Interviewer: The target is an IPExxxVDY family protein from Flavobacterium.

Its sequence is: MLDEILQQGHLVLIEDYQFQDGNGSKDKFLIVLNRNDEFAYIIHTLTTSQNKLSLPSDNFGCLVTENIPYFFIQKNTALGENQFSFDKDTFIFFRNNVRKENLASFLKYDESNIVLKEKLPKQFLKRLLKCMLKSNFIDLNIEKELIKIKDQL

The starting minibinder is: MEEFERKVKEYFNGKLEAEVLDEDEQPNGDKLFLLIVFKVEEKDGEKKKIPLGYILALKKPDNIEYAILEGDKPLNEEDIKQLEKVVEILNEVV

Predicted complex (target, then binder):
């Protein structure tokens, strides 16, 4: 059931995501940061083909920056009780990437193509939100909501 | 960064173009860049820019470190070499 899948802290895979340019399809991951009865706050992840940055040394954590934080997840790191891991190093960018989505918009996907992969621990979410809130580019209204979420975790 | 974007377009004869999405400075003075790179295709007389991938680059005094991130499609070996050349061009400009 879509409501059970789209819950706070869930890492969700949308399978067979079709791109408008017609050049293939790719599975897309999202994290549900929070939701209510009508809307969800979500963010997408990006995997790497090559990672030669020396900055991230932990299994996951915030990259240090003046104004633009990035969140890093090392490949093959088990993220929760389901032992899900990305098979490639993965980044979460925050500029223009936090979305407030109408929950009804997910009804366009076949239920078999929206898959719960992991229930992320509260500590993971807290670290992600702390990193995100270092950014100067989060919309003020979204920032207020994210602060409330972080404080309740 | 107009110079960087021009040099990328020149090197690839207009078949790849790069844009700087974000530019920031770390507390220690190193410079961080987020780039998007497009493949340029012409179809029915129309120019189309198709995202190839992203580059996260960290310019240090003596070198440049980077990560190549997949866009909407997996990258093959040639794509990675092209994106590494974009990093090399960025390093020459900055």
């Amino acid at each position: 059931m879509l409501d059970e899948i789209l819950q706070q802290g869930h890492l969700v895979l949308i399978e067979d995501y079709q791109f408008q340019d017609g050049n293939g399809s790719k599975d897309k991951f999202l994290i549900v940061l929070n939701r209510n009865d009508e809307f969800a706050y979500i963010i997408h992840t990006l995997t790497t083909s090559q990672n030669k940055l020396s900055l991230p040394s932990d299994n996951f954590g915030c990259l240090v920056t003046e104004n633009i934080p990035y969140f890093f997840i090392q490949k093959n790191t088990a993220l929760g009780e389901n032992q899900f891991s990305f098979d490639k190093d993965t980044f979460i960018f925050f500029r223009n990437n936090v979305r407030k989505e109408n929950l009804a918009s997910f009804l366009k996907y076949d239920e078999s193509n929206i898959v719960l992969k992991e229930k992320l621990p509260k500590q993971f979410l807290k670290r992600l939100l702390k990193c995100m809130l270092k950014s100067n580019f989060i919309d003020l209204n979204i920032e207020k909501e994210l602060i409330k979420i972080k404080d309740q975790l | 960064m107009e110079e960087f974007e021009r040099k990328v377009k020149e090197y690839f004869n207009g078949k790849l173009e790069a844009e700087v999405l974000d530019e920031d400075e770390q507390p220690n003075g190193d410079k961080l860049f987020l780039l998007i790179v497009f493949k340029v295709e012409e179809k029915d007389g129309e120019k189309k820019k198709i995202p190839l991938g992203y580059i996260l680059a960290l310019k240090k005094p003596d070198n440049i470190e980077y990560a190549i991130l997949e866009g909407d499609k997996p990258l093959n070996e040639e794509d990675i070499k092209q994106l590494e050349k974009v990093v090399e061009i960025l390093n020459e400009v900055v």

Designer: All structures and binding effects here are predictions, not measurements, and may be mistaken.

Interviewer: What happens when the binder receives p.Pro27Leu + p.Leu56Lys?

Designer: The pair is predicted to be severely damaging, and no reliable complex emerges. Binder Pro27, in a loop, only grazes the target, but Leu56 on strand 3 nestles against target Leu53, Tyr70, Phe91 and Phe93. Burying a lysine's charge among those hydrophobic groups is the likelier problem, though neither replacement is isolated. The starting design remains the parent, the best so far.

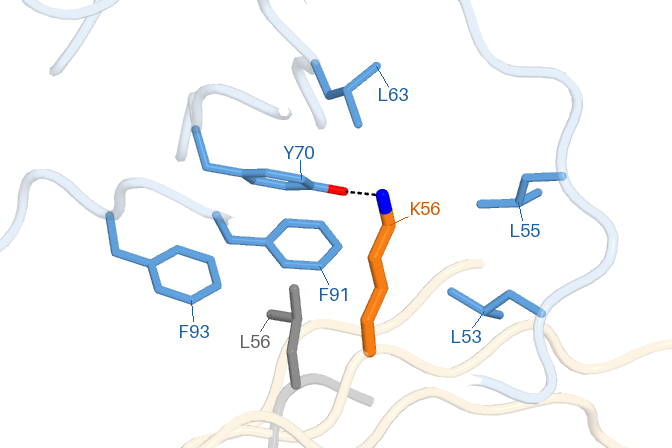
Binder p.Leu56Lys near target Leu53, Tyr70, Phe91 and Phe93, with the old side chain gray, the new one orange and target residues blue. Here and below, any dashes link polar atoms that lie close in one sampled model; the text follows the consensus of the predictions, so the two can differ.

Interviewer: How about p.Asp22Lys + p.Leu56Tyr + p.Glu84Tyr?

Designer: This is also predicted to be very damaging, leaving the binder's placement uncertain. In the parent, binder Asp22 and Glu84 form salt bridges with target Arg95 and Lys52, respectively. One charge is now reversed and the other removed, while tyrosine may crowd the patch that binder Leu56 fits. Any of these could contribute.

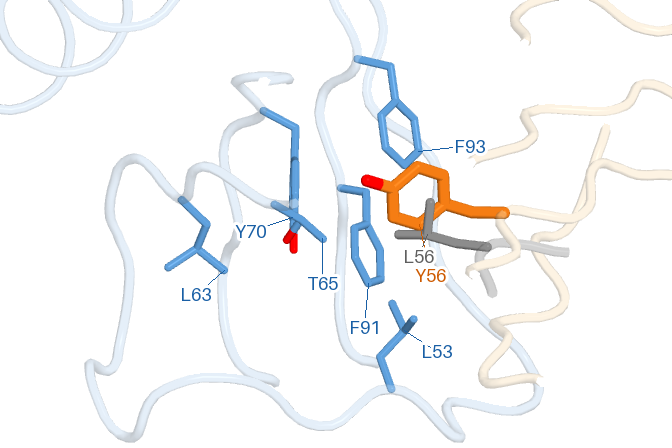
Binder p.Leu56Tyr beside target Leu53, Tyr70, Phe91 and Phe93.

Interviewer: And p.Ala67Thr + p.Lys73Ser?

Designer: Together they are predicted to be damaging. On binder strand 4, threonine keeps alanine's packing against target Asn51, Leu53 and Phe91, and adds hydrogen bonds to Asn51 and the Gln50 backbone. However, serine in the following loop loses lysine's salt bridge to target Asp21, and binder Asp24 loses its hydrogen bond to the target Ile68 backbone. The new bonds apparently don't compensate.

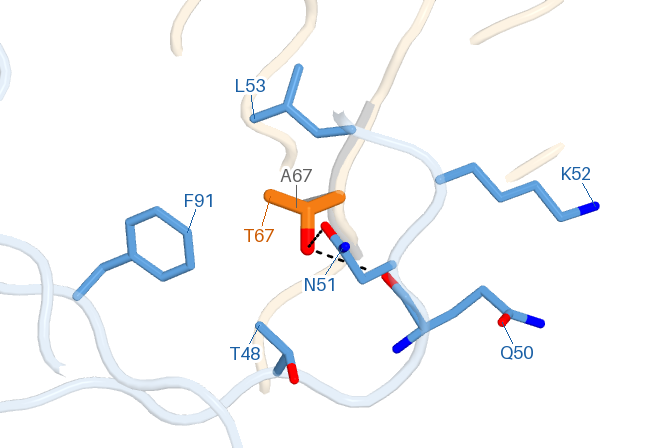
Binder p.Ala67Thr with target Gln50, Asn51, Leu53 and Phe91.

Interviewer: What does p.Ile68Leu do?

Designer: It is predicted to be tolerated, with no real change, so the parent stays. Either residue rests against target Gln50 and makes backbone hydrogen bonds with target Ser49 and Gln50, although binder Ile80 no longer packs against Ser49. Backbone pairing probably cares little which of these isomers supplies it.

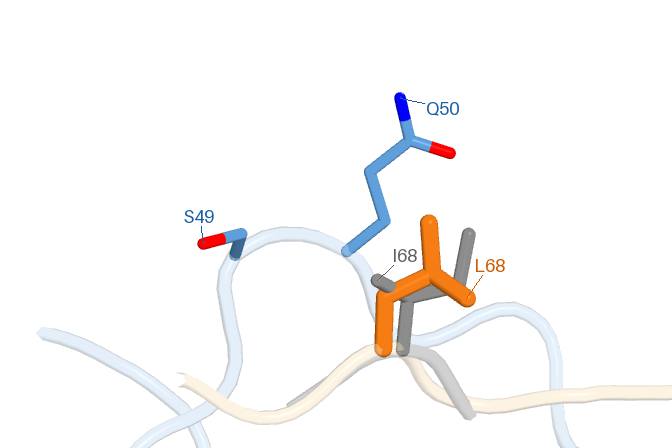
Binder p.Ile68Leu next to target Ser49 and Gln50.

Interviewer: What comes of p.Pro61Lys + p.Pro74Ser?

Designer: This round is predicted to be advantageous, and both replacements enter the parent. Both lie in binder loops. Position 61 has no lasting target contact before or after, while Ser74 now brushes target Lys26. Elsewhere, the binder Leu21 backbone gains a hydrogen bond to target Arg95. Removing rigid prolines may let the loops settle, but the local contacts explain little.

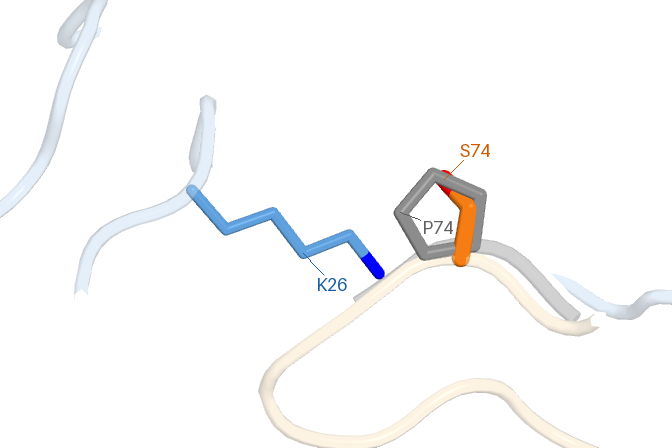
Binder p.Pro74Ser near target Lys26.

Interviewer: How does p.Leu58Glu + p.Lys73Gln compare with that parent?

Designer: It comes out about level, so it is predicted to be tolerated but isn't kept. Binder position 58, on strand 3, only skims target Leu53 with either side chain, and position 73 likewise skims target Lys26. There seems to be little interaction to lose.

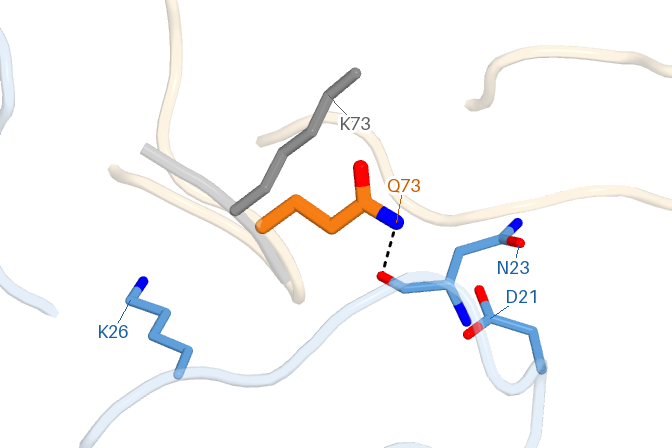
Binder p.Lys73Gln with target Asp21, Asn23 and Lys26.

Interviewer: And p.Ala67Leu + p.Leu75Trp?

Designer: That combination is predicted to be strongly damaging. Binder Leu67 reaches target Phe91, and binder Leu58 gains packing against target Leu53. But binder Leu56 loses Phe91, Asp24 loses its hydrogen bond to target Thr65, and Glu70 loses its salt bridge to target Lys26. In the binder loop, Trp75 gives up leucine's faint contact with target Ser49. Added bulk may be nudging neighbouring contacts apart.

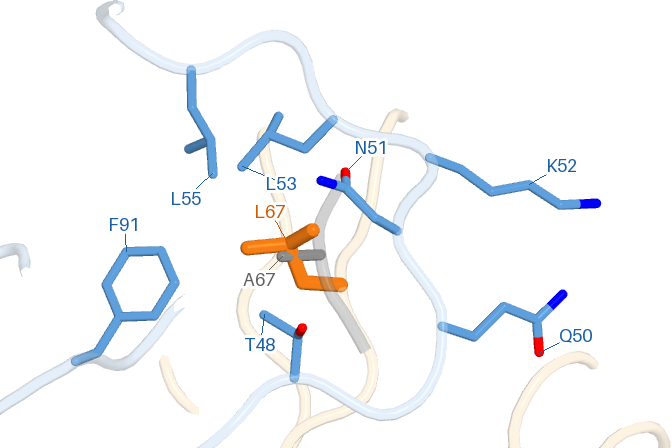
Binder p.Ala67Leu among target Asn51, Leu53 and Phe91.

Interviewer: What about p.Ser74Pro + p.Glu88Asp?

Designer: The pair is predicted to be damaging. Binder position 74 remains in marginal contact with target Lys26, and position 88, on helix 2, has no persistent target contact either way, so the contacts offer no explanation. The result fits a preference for serine over proline at 74, but aspartate also tends to suit helices less than glutamate does.

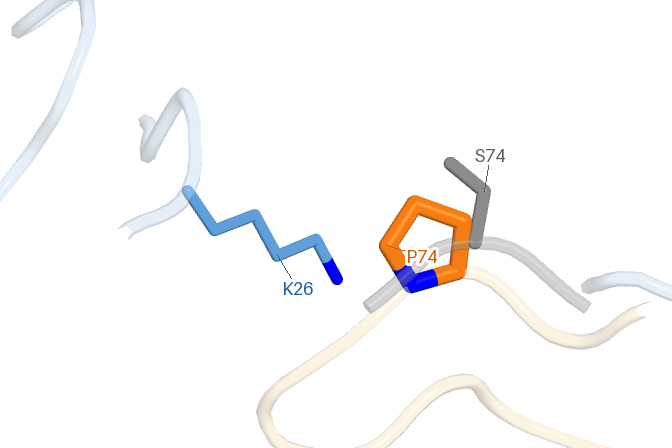
Binder p.Ser74Pro beside target Lys26.

Interviewer: How does p.Gln26Leu fare?

Designer: This single replacement is predicted to be advantageous and is carried forward. On binder strand 1, glutamine grazes target Val64, whereas leucine lightly meets target Leu55 and Thr65. The binder Glu23 backbone gains a hydrogen bond to target Asn67, and binder Leu58 settles against target Leu55. Meanwhile, binder Leu21 loses its bond to target Arg95, and binder Asp24 its packing against target Ile68. The benefit may come from this rearrangement, since leucine's own contacts are slight.

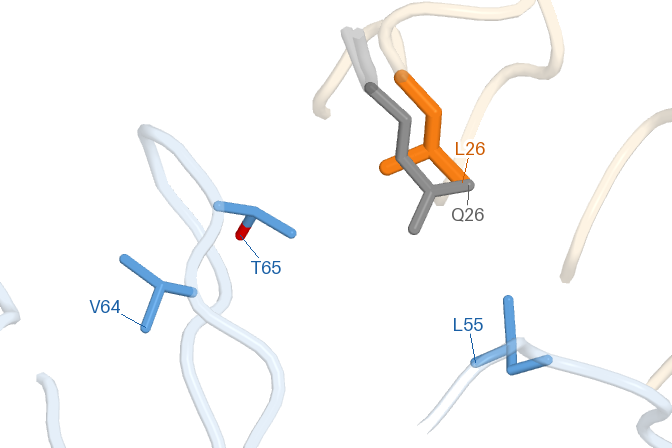
Binder p.Gln26Leu near target Leu55, Val64 and Thr65.

Interviewer: What follows from p.Glu65Phe + p.Leu69His?

Designer: They are predicted to be highly damaging, with no dependable bound arrangement. Both sit on strand 4, where the parent's Glu65 hydrogen-bonds to target Ser54 and its Leu69 lies against target Leu46, Thr48, Phe91 and Phe93. A phenylalanine side chain cannot make those bonds, and histidine's polar ring probably suits that largely hydrophobic patch poorly.

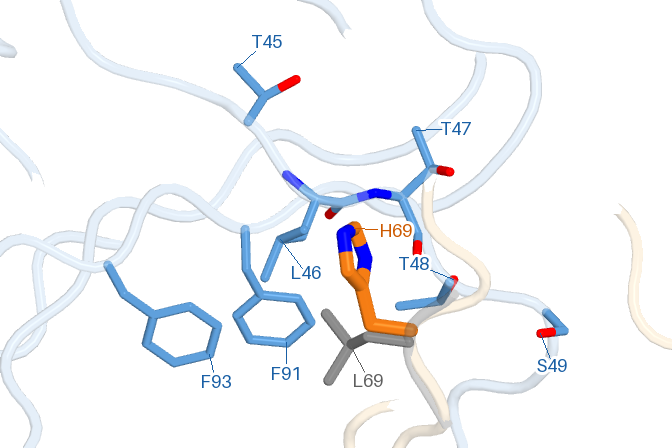
Binder p.Leu69His, laid onto the parent's pose, with target Leu46, Thr48, Phe91 and Phe93.

Interviewer: And p.Phe33Tyr + p.Ala67His?

Designer: Again the change is predicted to be severely damaging, and the binder cannot be placed with confidence. Its Phe33, on strand 2, hardly reaches target Ile68, while its Ala67 tucks against target Asn51 and Leu53. Crowding at 67 would fit the threonine and leucine rounds too, although each includes another replacement.

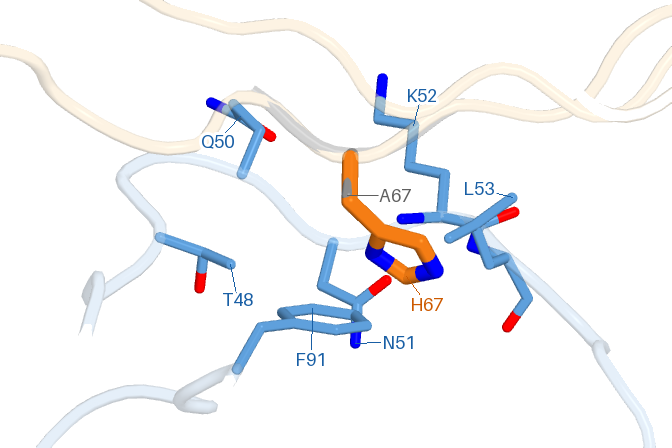
Binder p.Ala67His, overlaid on the parent's pose, with target Asn51, Leu53 and Phe91.

Interviewer: What is the effect of p.Glu70Lys + p.Asp72Thr?

Designer: It is predicted to be very damaging, and the binder docks differently. In the parent, binder Glu70 and Asp72 form salt bridges with target Lys26 and Lys28, and Glu70 pairs its backbone with target Thr47. Afterwards, binder Lys70 merely brushes target Thr65 and Tyr70, and Thr72 has no stable partner. Losing both acids opposite the lysines plausibly undoes the original alignment.

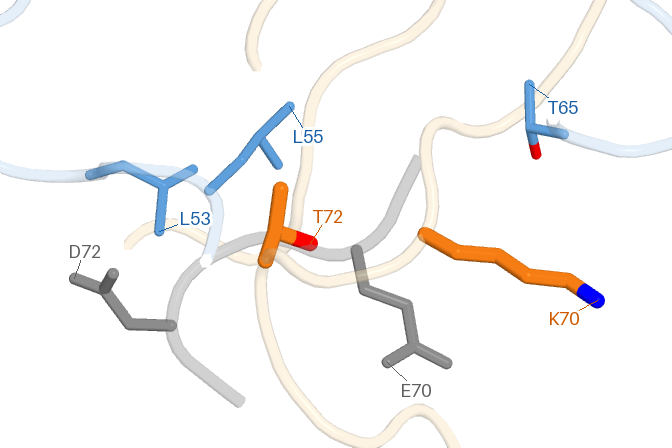
Binder p.Glu70Lys + p.Asp72Thr with target Leu53, Leu55 and Thr65, the old binder laid onto the new pose.

Interviewer: How about p.Leu34Val + p.Glu70Lys + p.Leu75Ser?

Designer: These too are predicted to be strongly damaging, with an altered pose. Binder position 34, on strand 2, moves from target Ile68 to Leu46 and Phe93, and position 75 loses its light touch on target Ser49. Binder position 70 trades target Lys26 and Thr47 for a backbone hydrogen bond to target Glu66. Charge reversal at 70, shared with the previous round, is a reasonable but unproven suspect.

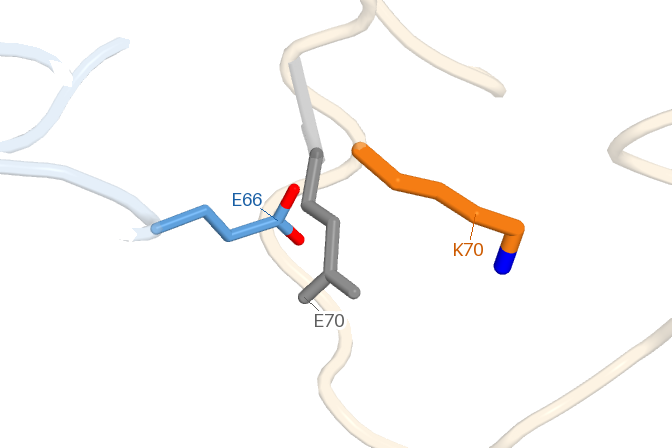
Binder p.Glu70Lys near target Glu66, with the old binder superimposed on the new pose.

Interviewer: What does p.Lys73Gln do alone?

Designer: It is predicted to be tolerated, essentially neutral, and is not retained. In this parent, binder Lys73 forms a salt bridge with target Asp21, whereas glutamine just grazes target Lys26. That bridge comes and goes between parents, which suggests it contributes little.

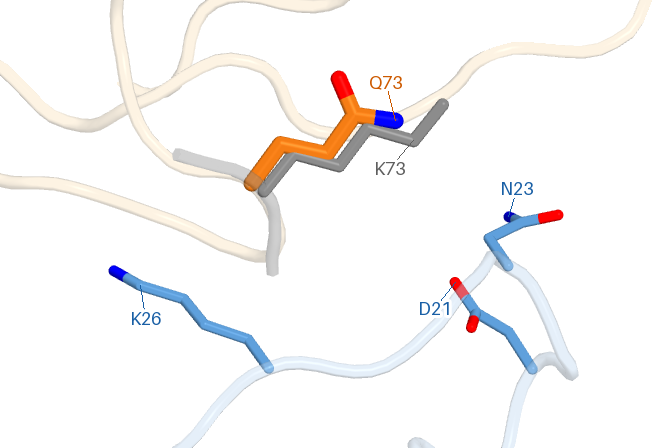
Binder p.Lys73Gln beside target Asp21, Asn23 and Lys26.

Interviewer: And p.Leu56Ile + p.Ile68Lys + p.Leu69Ala?

Designer: The set is predicted to be heavily damaging, and the binder shifts position. Of leucine's target partners, binder Ile56 keeps only Phe93. Binder Lys68 loses the backbone pairing with target Ser49 and Gln50, and binder Ala69 loses all steady contact. Reshaping one central leucine and shortening the other probably weakens the hydrophobic fit, though the lysine may also matter.

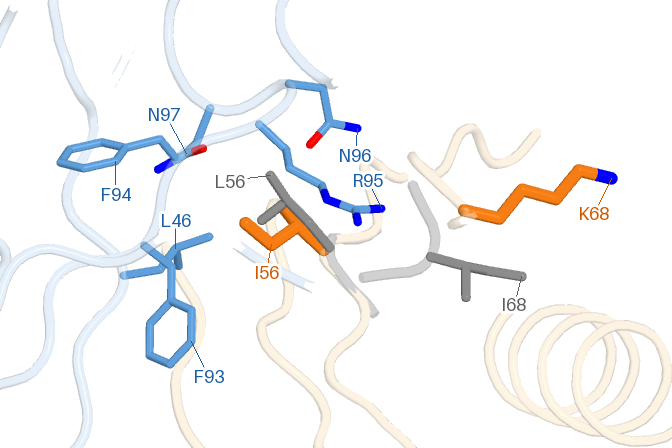
Binder p.Leu56Ile + p.Ile68Lys with target Leu46, Phe93 and Arg95, the old binder laid onto the new pose.

Interviewer: What happens with p.Leu58Glu + p.Lys73Gln + p.Leu83Met?

Designer: The combination is predicted to be advantageous and becomes the parent. Binder position 58 exchanges packing against target Leu55 for a glancing contact with Leu53, and position 73 gives up its bridge to target Asp21. Position 83, on binder helix 2, has no regular target contact before or after. These contacts don't explain the gain. The first two replacements are neutral together in an earlier round, hinting at an internal role for Met83, but that parent lacks Leu26, so the credit is uncertain.

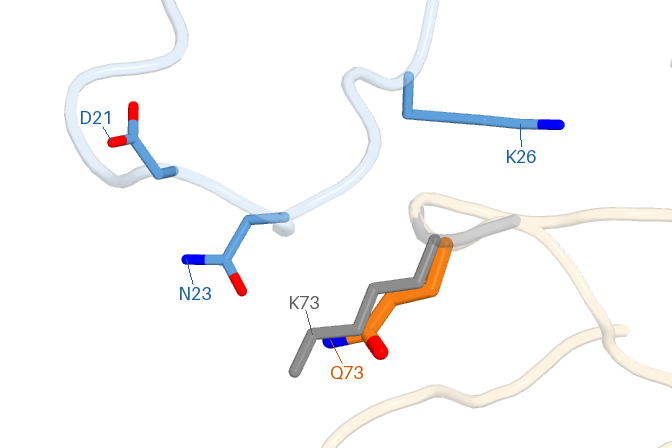
Binder p.Lys73Gln near target Asp21, Asn23 and Lys26.

Interviewer: Which design is best overall?

Designer: The one carrying p.Gln26Leu + p.Leu58Glu + p.Pro61Lys + p.Lys73Gln + p.Pro74Ser + p.Leu83Met. It is predicted to be far better than the start, with a confidently modelled interface.

Its sequence is: MEEFERKVKEYFNGKLEAEVLDEDELPNGDKLFLLIVFKVEEKDGEKKKIPLGYILAEKKKDNIEYAILEGDQSLNEEDIKQMEKVVEILNEVV

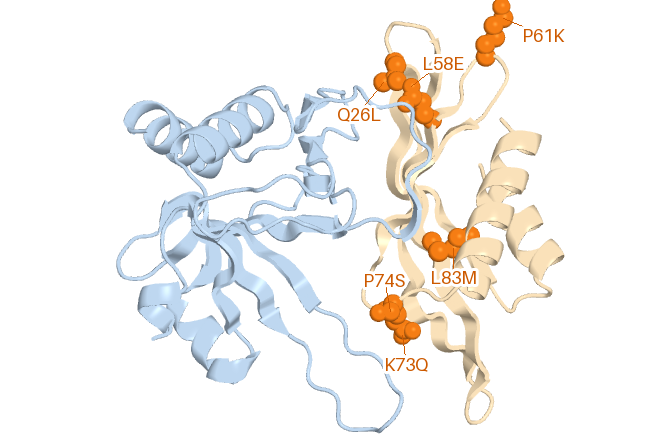
The whole final complex, with the target pale blue, the binder pale orange and side chains that differ from the start as orange spheres.

Interviewer: What does this target want from a binder?

Designer: The predictions favor a strand, binder residues 65 to 70, that pairs its backbone with the target stretch from Thr47 to Leu53. They favor leucines at binder 56 and 69 against target Phe91 and Phe93, with a small alanine at 67, while 68 accepts isoleucine or leucine. Binder Leu32 and Leu34 extend the hydrophobic contact to target Ile68.

Around that centre, the favored designs keep acidic side chains: binder Asp22, Glu70, Asp72 and Glu84 face target Arg95, Lys26, Lys28 and Lys52, respectively. Binder Asp24 hydrogen-bonds to target Thr65 and Asn67, and binder Glu65 to target Ser54.

The predictions disfavor combinations that enlarge binder 67, replace the central leucines or turn interface acids into lysines, although none of those changes is seen alone. The predicted gains come at the rim or away from the interface, including leucine at binder 26 and the joint removal of the prolines at 61 and 74, with the central residues left intact.